Designing a minibinder against a methyltransferase type 11 domain-containing protein

The target is a methyltransferase type 11 domain-containing protein from Bacteroidota, or possibly one domain of it.

Target sequence: MPEIHWDANLYNKQHHFVSDYGADVLQWLAPKPSEDILDVGCGTGDLAAQIAEKGANIFGVDASTDMIATARKTYPELAFEVVDATKLPYRQLFDAIFSNATFHWIENQEALVEGLFRSLKTGGRLVAEFGGKGNVKSIIDAIASAAAQLNLADKVVTNFWFFPAISTYTSLLEAKGFEVEQAWLFDRPTKLNGEDGMYVWINQFAQHAFKNLNPEEAESIKKLAVSILKPHYYNNGEWTADYKRLRIKAWKR

Starting binder sequence: MRALYEKLDPAERVYIHKFLRKIVRMKRSGGKISKEELERLIQQNPPSIQPILRTPEMKEFIEELIR

Structure prediction before any mutation:
């Protein structure tokens, strides 16, 4: 049970500094003292805590009960709630909304963007960074190619992520009332730990691709996909995932 | 306090957290918070939130917080 919300001594504790991970996207956010800021998809709360160190009133939400339980234990002075981002219950409460590595998991983008817009005060801003068009394309193509070679292409699902182009997402934002200030699509090749790093990555993040397959079929595709990727993405004991990110800043005027 | 909080919707919880954080910041700046200042802070909230801030459970929590 999360006791920490309602102990007055915990509310009086000064929170300690956290690492500066994510500082680059936080520069686009530019949090100021006393701003009310919502972190959508806050996970375990590390970036929310960095925002709070700037003096902002941070509120973190995530759909995962396990993530929120961890965030509450780690940062007992901060506010975290289990909330589905497509069902945000807020209206004109926040000076800013921040999100990192979350939006590409969400199928109902219209409900998401509507809720983000509704949750902002007039004059408020949205800053988000997530997977954009071309993100992990090599990995997706390898899975599809492996499935085709094994005559299983009709059972593999590769469209479960939302990786938009700049024009796709900026059009959606504008259609929902946002004024887009900045949009940036950029490569971020990312090292994966260990000699089995790509296999682990596929198991961790791409499991939905194999939902229509038995375990033996799925394993065969995963192993073949790793073999396809190895000549170009495994070097000197290190795997690289071809991440590509979309970062946006937009306003509710 | 826990029982009160669990009955609040998420938007109400945002206002409660904002209020409590303001109280803590005022205490840490070295000030005592008078009953008059507390009432003024309560009145800065929407009318739907103000009764929540005046419940006996909330009053007891606030008193512990500023002690």

Every structure and binding outcome here is a computer model's prediction, not a measurement.

Does changing the binder's alanine 11 to glutamate hurt binding?

Prediction: No, binding is essentially unchanged. Ala11, in the binder's second helix, only grazes the target's Pro89, Tyr90 and Leu93. The longer glutamate rests against Leu93, but that closer contact brings no clear gain. The starting design remains the incumbent, the best so far and the basis for the next trial.

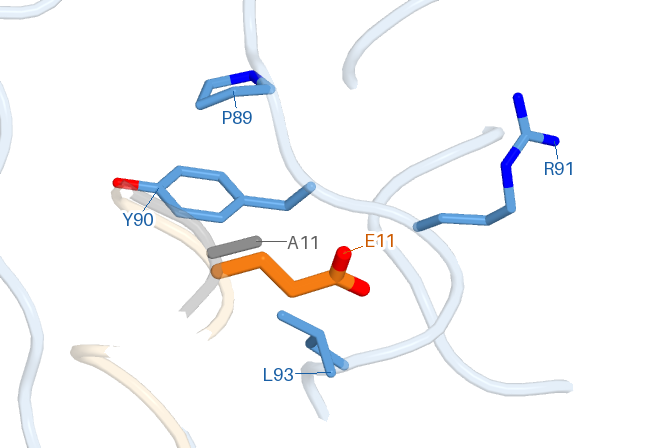
Binder alanine 11 to glutamate, with the old side chain gray, the new one orange, and target Pro89, Tyr90, Arg91 and Leu93 blue. Throughout, dashed lines are the polar contacts of just the one model drawn; the text counts only contacts that most of the models share.

Claim: a binder with arginine 2 to glutamate, tyrosine 5 to aspartate and arginine 28 to leucine binds about as well as the incumbent. True or false?

Prediction: False; it binds far worse, and the incumbent stays. The model can no longer place the binder reliably. Previously, Tyr5 in the first helix hydrogen-bonds to target Glu81, while Arg2 and Arg28 have no lasting partner. Trading that bond for a negative charge near Glu81 is a plausible cause, but this trial cannot separate the three changes.

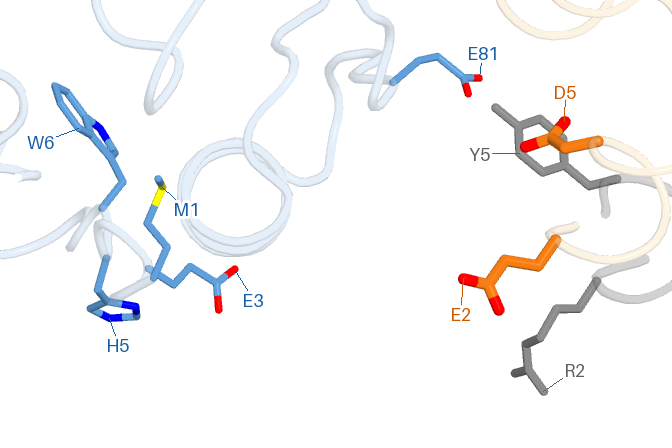
Tyrosine 5 to aspartate and arginine 2 to glutamate, with target Met1, Glu3, His5, Trp6 and Glu81.

Can you determine whether binding rises after changing the binder's alanine 11 to glutamate, arginine 21 to tyrosine and arginine 25 to asparagine?

Prediction: Yes, it rises greatly. All three sit in the second helix. Where Arg21 merely brushes target Glu77, Tyr21 lies against target Tyr11, Asn57 and Phe59 and hydrogen-bonds to the backbone of Ile58 and Ala79. Asn25 gives up the arginine's hydrogen bonds to target Asn57 and the Gly55 backbone, keeping only a faint touch on Asn57. Glu11 again meets target Leu93.

Tyrosine offers both a ring for packing and a hydroxyl for hydrogen bonding, which seems to suit this site, though its contribution is not isolated. All three changes pass into the new incumbent.

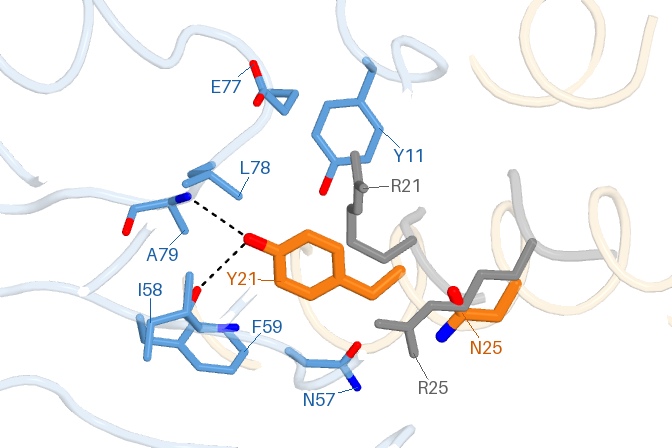
Arginine 21 to tyrosine and arginine 25 to asparagine, with target Tyr11, Asn57, Ile58, Phe59, Glu77 and Ala79.

Would you say histidine 17 to methionine makes this a better or a worse binder?

Prediction: A better binder. Both side chains reach from the second helix to target Phe59 and Ala79, so the partners alone do not explain the gain. Flexible, nonpolar methionine may fit these hydrophobic strand residues better than a polar ring does. Met17 joins the incumbent.

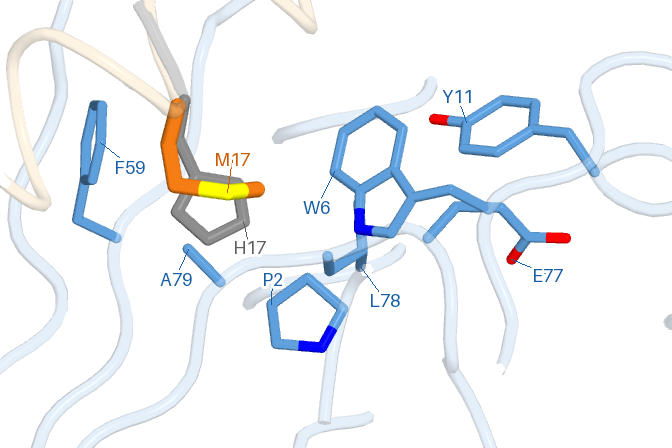
Histidine 17 to methionine, with target residues including Phe59, Leu78 and Ala79.

How does changing the binder's tyrosine 5 to aspartate, arginine 13 to glutamate and tyrosine 21 to glutamine alter the interaction?

Prediction: It is greatly diminished, and the changes are dropped. No dependable bound arrangement emerges. In the incumbent, Tyr5 hydrogen-bonds to target Glu81 and Arg13 forms a salt bridge with it, while Tyr21 lies on target Asn57, Phe59 and Leu78 and makes its backbone hydrogen bonds. Two new acids could repel Glu81, and glutamine lacks the ring, but each change's share is unknown.

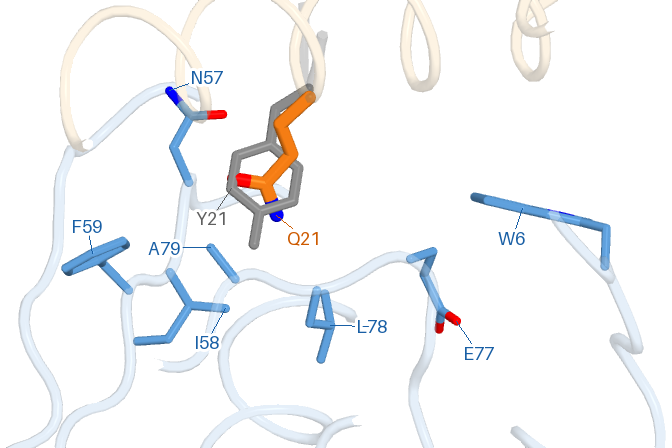
Tyrosine 21 to glutamine, with target residues including Asn57, Ile58, Phe59, Leu78 and Ala79.

Can you tell me if changing the binder's valine 14 to histidine compromises binding?

Prediction: Yes, binding is compromised. Val14, in the second helix, nestles among target Phe59, Tyr90, Leu93 and Phe94. Histidine exchanges Tyr90 for target Asp36, and binder Glu11 loses its contact with Leu93. A larger, more polar side chain probably fits this hydrophobic patch poorly. The incumbent keeps valine.

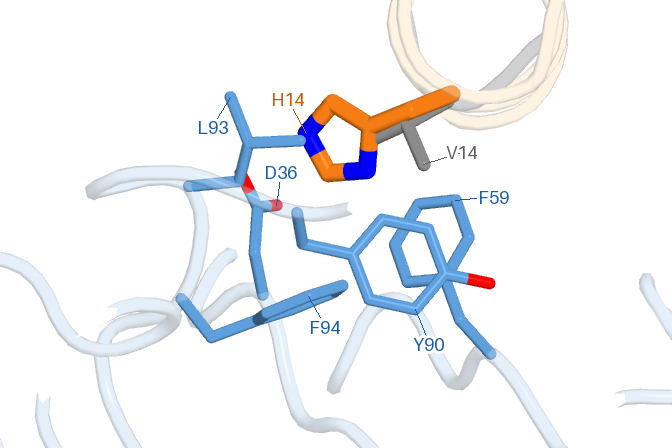
Valine 14 to histidine, with target Asp36, Phe59, Tyr90, Leu93 and Phe94.

Does changing the binder's proline 10 to leucine hurt binding?

Prediction: No, it helps. Pro10, early in the second helix, contacts target Pro89. Leucine keeps that contact and also reaches target Glu81, while binder Glu11 now leans on target Tyr90. The longer nonpolar side chain appears to cover more of the surface. Leu10 is carried forward.

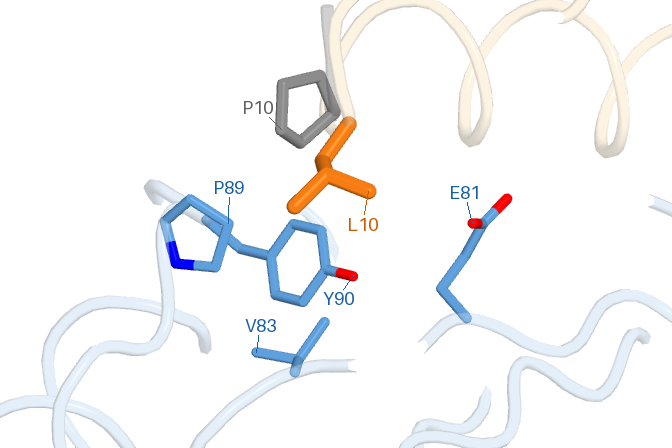
Proline 10 to leucine, with target Glu81, Val83, Pro89 and Tyr90.

Claim: the valine 14 to alanine variant and the incumbent bind the target about equally. True or false?

Prediction: True, about equally. Alanine retains target Phe59 and Tyr90 but falls short of Leu93 and Phe94. Binder Glu11 loses its packing against Tyr90 and Leu93, as does Arg13 against target Glu81, while Tyr21 gains packing against target Ala79. Set beside histidine, this suggests that the site tolerates a smaller nonpolar residue more readily than a larger polar one. The incumbent stays.

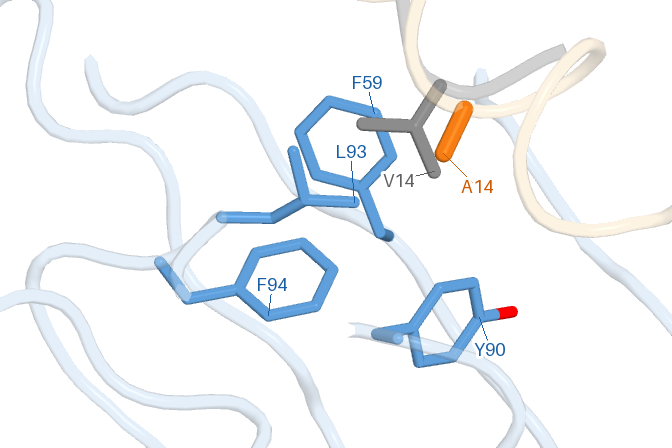
Valine 14 to alanine, with target Phe59, Tyr90, Leu93 and Phe94.

Can you determine whether binding rises after changing the binder's arginine 13 to methionine?

Prediction: No, it falls sharply. Arg13, in the second helix, lies against target Glu81 and forms a salt bridge with it, despite the like charge of target Arg72 nearby. Uncharged methionine scarcely reaches Glu81. Binder Tyr21 also loses target Leu78, and binder Arg2 comes close to Arg72. Since this is a single change, Arg13 itself matters, most likely through its salt bridge. The incumbent keeps it.

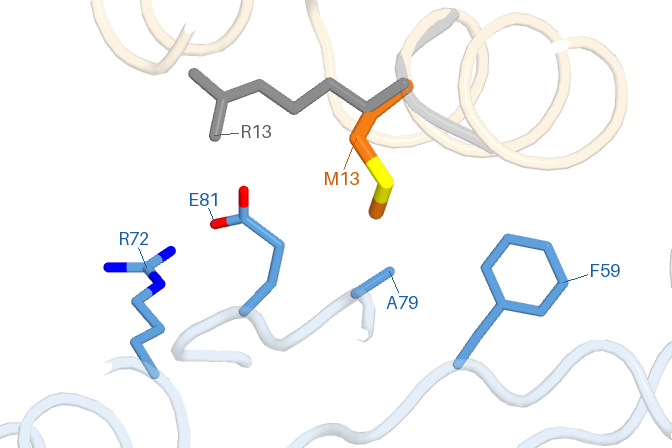
Arginine 13 to methionine, with target Phe59, Arg72, Ala79 and Glu81.

Could you assess whether methionine 26 to leucine, arginine 28 to lysine and glutamate 57 to proline together make a better or a worse binder?

Prediction: Neither; it stays comparable. Positions 26 and 28 lie in the binder's second helix and 57 in its fifth, and none engages the target consistently before or after. The changes are not kept.

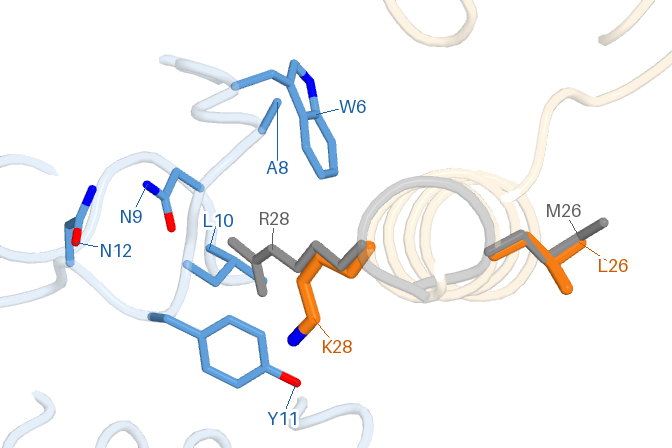
Arginine 28 to lysine and methionine 26 to leucine, with target Trp6 and Ala8 through Asn12.

How does changing the binder's glycine 31 to valine alter the interaction?

Prediction: It leaves the interaction much as it was. Neither residue at this loop position holds on to the target. Binder Arg28 picks up a contact with target Tyr11, without evident benefit, and the incumbent stands.

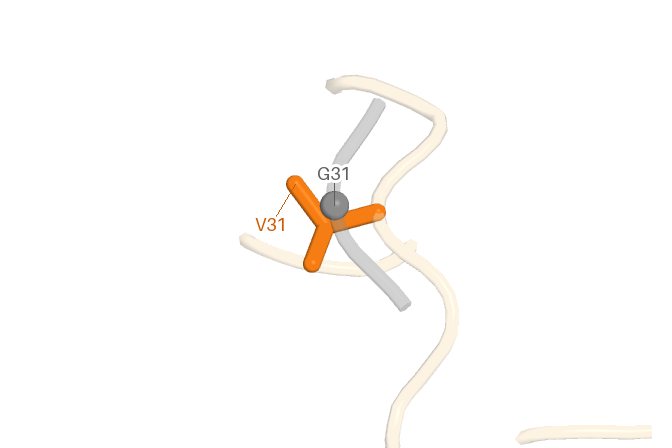
Glycine 31 to valine, with no target residue near enough to draw.

Can you tell me if changing the binder's methionine 26 to leucine, on its own, compromises binding?

Prediction: No, binding is intact and about the same. One hydrophobic residue replaces another, and neither has a regular partner on the target. This agrees with the earlier combined trial, and Met26 stays.

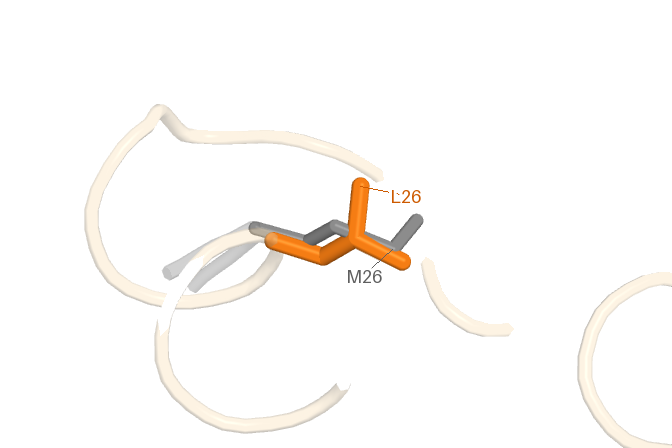
Methionine 26 to leucine, with no target residue in drawing range.

Does changing the binder's isoleucine 62 to valine hurt binding?

Prediction: No, binding is essentially unchanged. The change trims one carbon from a fifth-helix side chain that stays off the interface in both forms. Binder Tyr21 loses its contact with target Leu78, apparently at little cost. The incumbent is retained.

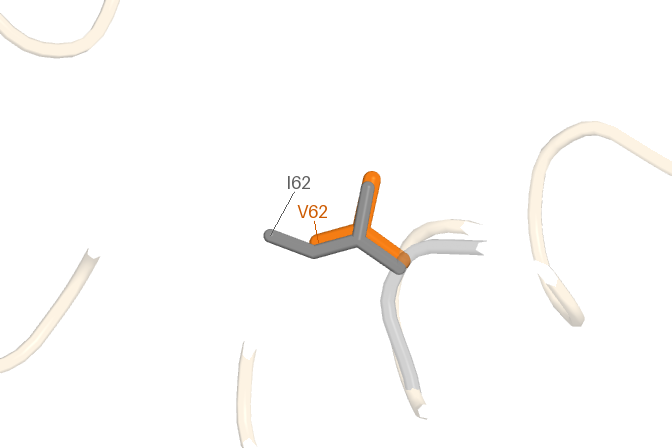
Isoleucine 62 to valine, with no target residue close enough to show.

Claim: a binder with serine 29 to alanine, lysine 35 to glutamate and glutamate 64 to lysine binds about as well as the incumbent. True or false?

Prediction: True, about equally well. These positions, in the second, third and fifth helices respectively, make no sustained target contact in either design. That is probably why even two charge reversals pass unnoticed. None is carried forward.

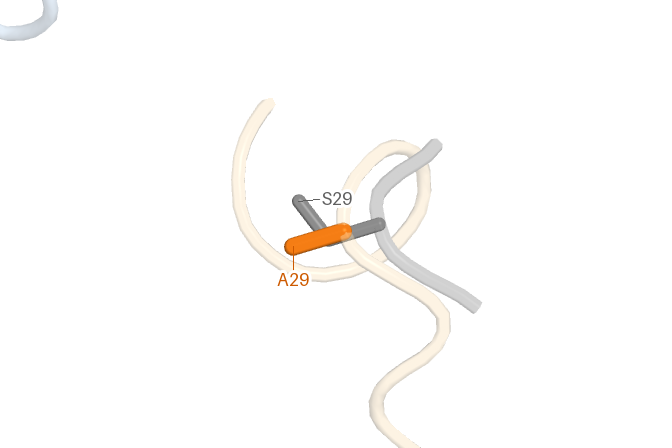
Serine 29 to alanine, with no target residue near enough to appear.

Can you determine whether binding rises after changing the binder's arginine 2 to lysine?

Prediction: No, it stays flat. Lysine preserves the positive charge in the first helix and settles against target Met1, whereas arginine has no stable partner. A contact at the very tip of the target chain may be worth little. The incumbent keeps Arg2.

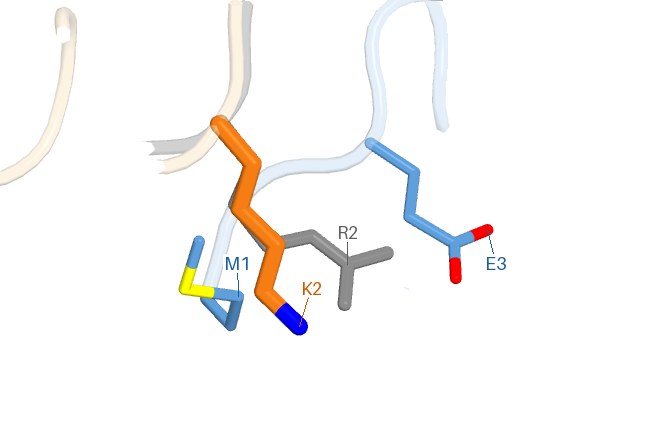
Arginine 2 to lysine, with target Met1 and Glu3.

Would you say glutamate 57 to proline alone makes this a better or a worse binder?

Prediction: Neither; it stays comparable. Proline can disrupt a helix, but this fifth-helix position has no persistent target contact with either residue. A new contact between binder Phe61 and target Trp6 brings no clear advantage, and the incumbent holds.

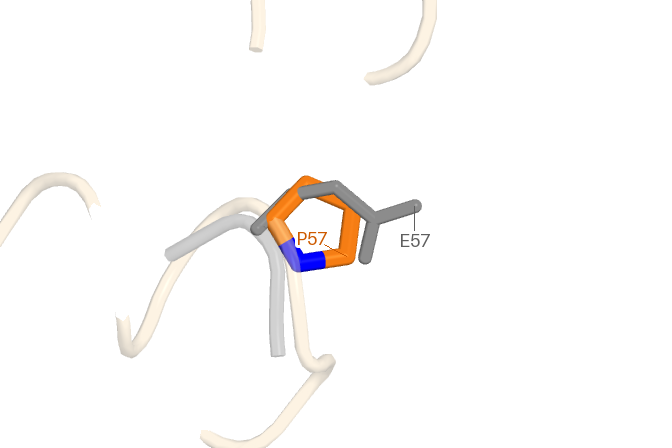
Glutamate 57 to proline, with no target residue close enough to draw.

How does changing the binder's valine 14 to alanine, serine 29 to alanine and glycine 31 to valine alter the interaction?

Prediction: It leaves the strength about the same. Of valine's target partners, Ala14 keeps only Tyr90, and positions 29 and 31 remain unengaged. Binder Glu11 again loses its packing against target Tyr90 and Leu93, and Arg13 its packing against target Glu81. As with Ala14 alone, some packing here seems dispensable. The changes are not adopted.

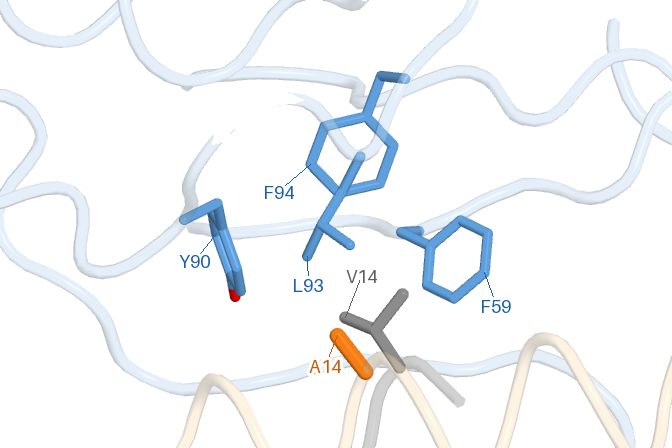
Valine 14 to alanine, with target Phe59, Tyr90, Leu93 and Phe94.

The best design overall carries proline 10 to leucine, alanine 11 to glutamate, histidine 17 to methionine, arginine 21 to tyrosine and arginine 25 to asparagine. It is predicted to bind far better than the starting design, and its interface is modelled with confidence.

Its sequence: MRALYEKLDLEERVYIMKFLYKIVNMKRSGGKISKEELERLIQQNPPSIQPILRTPEMKEFIEELIR

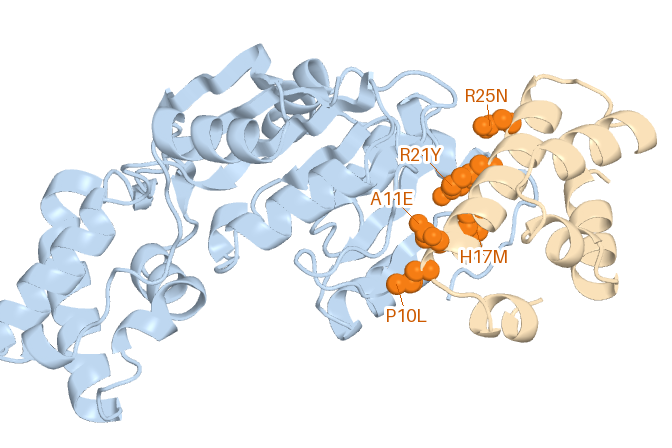
The whole final complex, with the target pale blue, the binder pale orange and the side chains that differ from the start as orange spheres.

So what does this target want from a binder? The predictions favor one helix laid across the target's strand residues Phe59, Ala79 and Glu81 and the loop from Pro89 to Phe94. The clearest preference is for arginine at binder position 13, paired with target Glu81, which also takes a hydrogen bond from binder Tyr5.

Around that pair, the predictions favor nonpolar side chains: leucine at binder position 10 against target Glu81 and Pro89, a small valine or alanine at 14, and methionine at 17 over target Phe59 and Ala79. Tyrosine at 21 combines ring packing with hydrogen bonds to the target backbone at Ile58 and Ala79, although its gain comes in company with other changes.

In the best design, binder Glu11 rests on target Tyr90 and Leu93 and hydrogen-bonds to the Arg91 backbone, yet it is neutral when introduced alone. Binder Tyr15 contacts target Leu93, and binder Lys18 lies on target Phe59 and forms a salt bridge with Asp36, near the like-charged Lys121; no trial tests either position.

The predictions argue against replacing binder Arg13, putting a bulky polar residue at 14, or making combinations that bring acids close to target Glu81. The changes confined to positions away from this face leave predicted binding about where it was.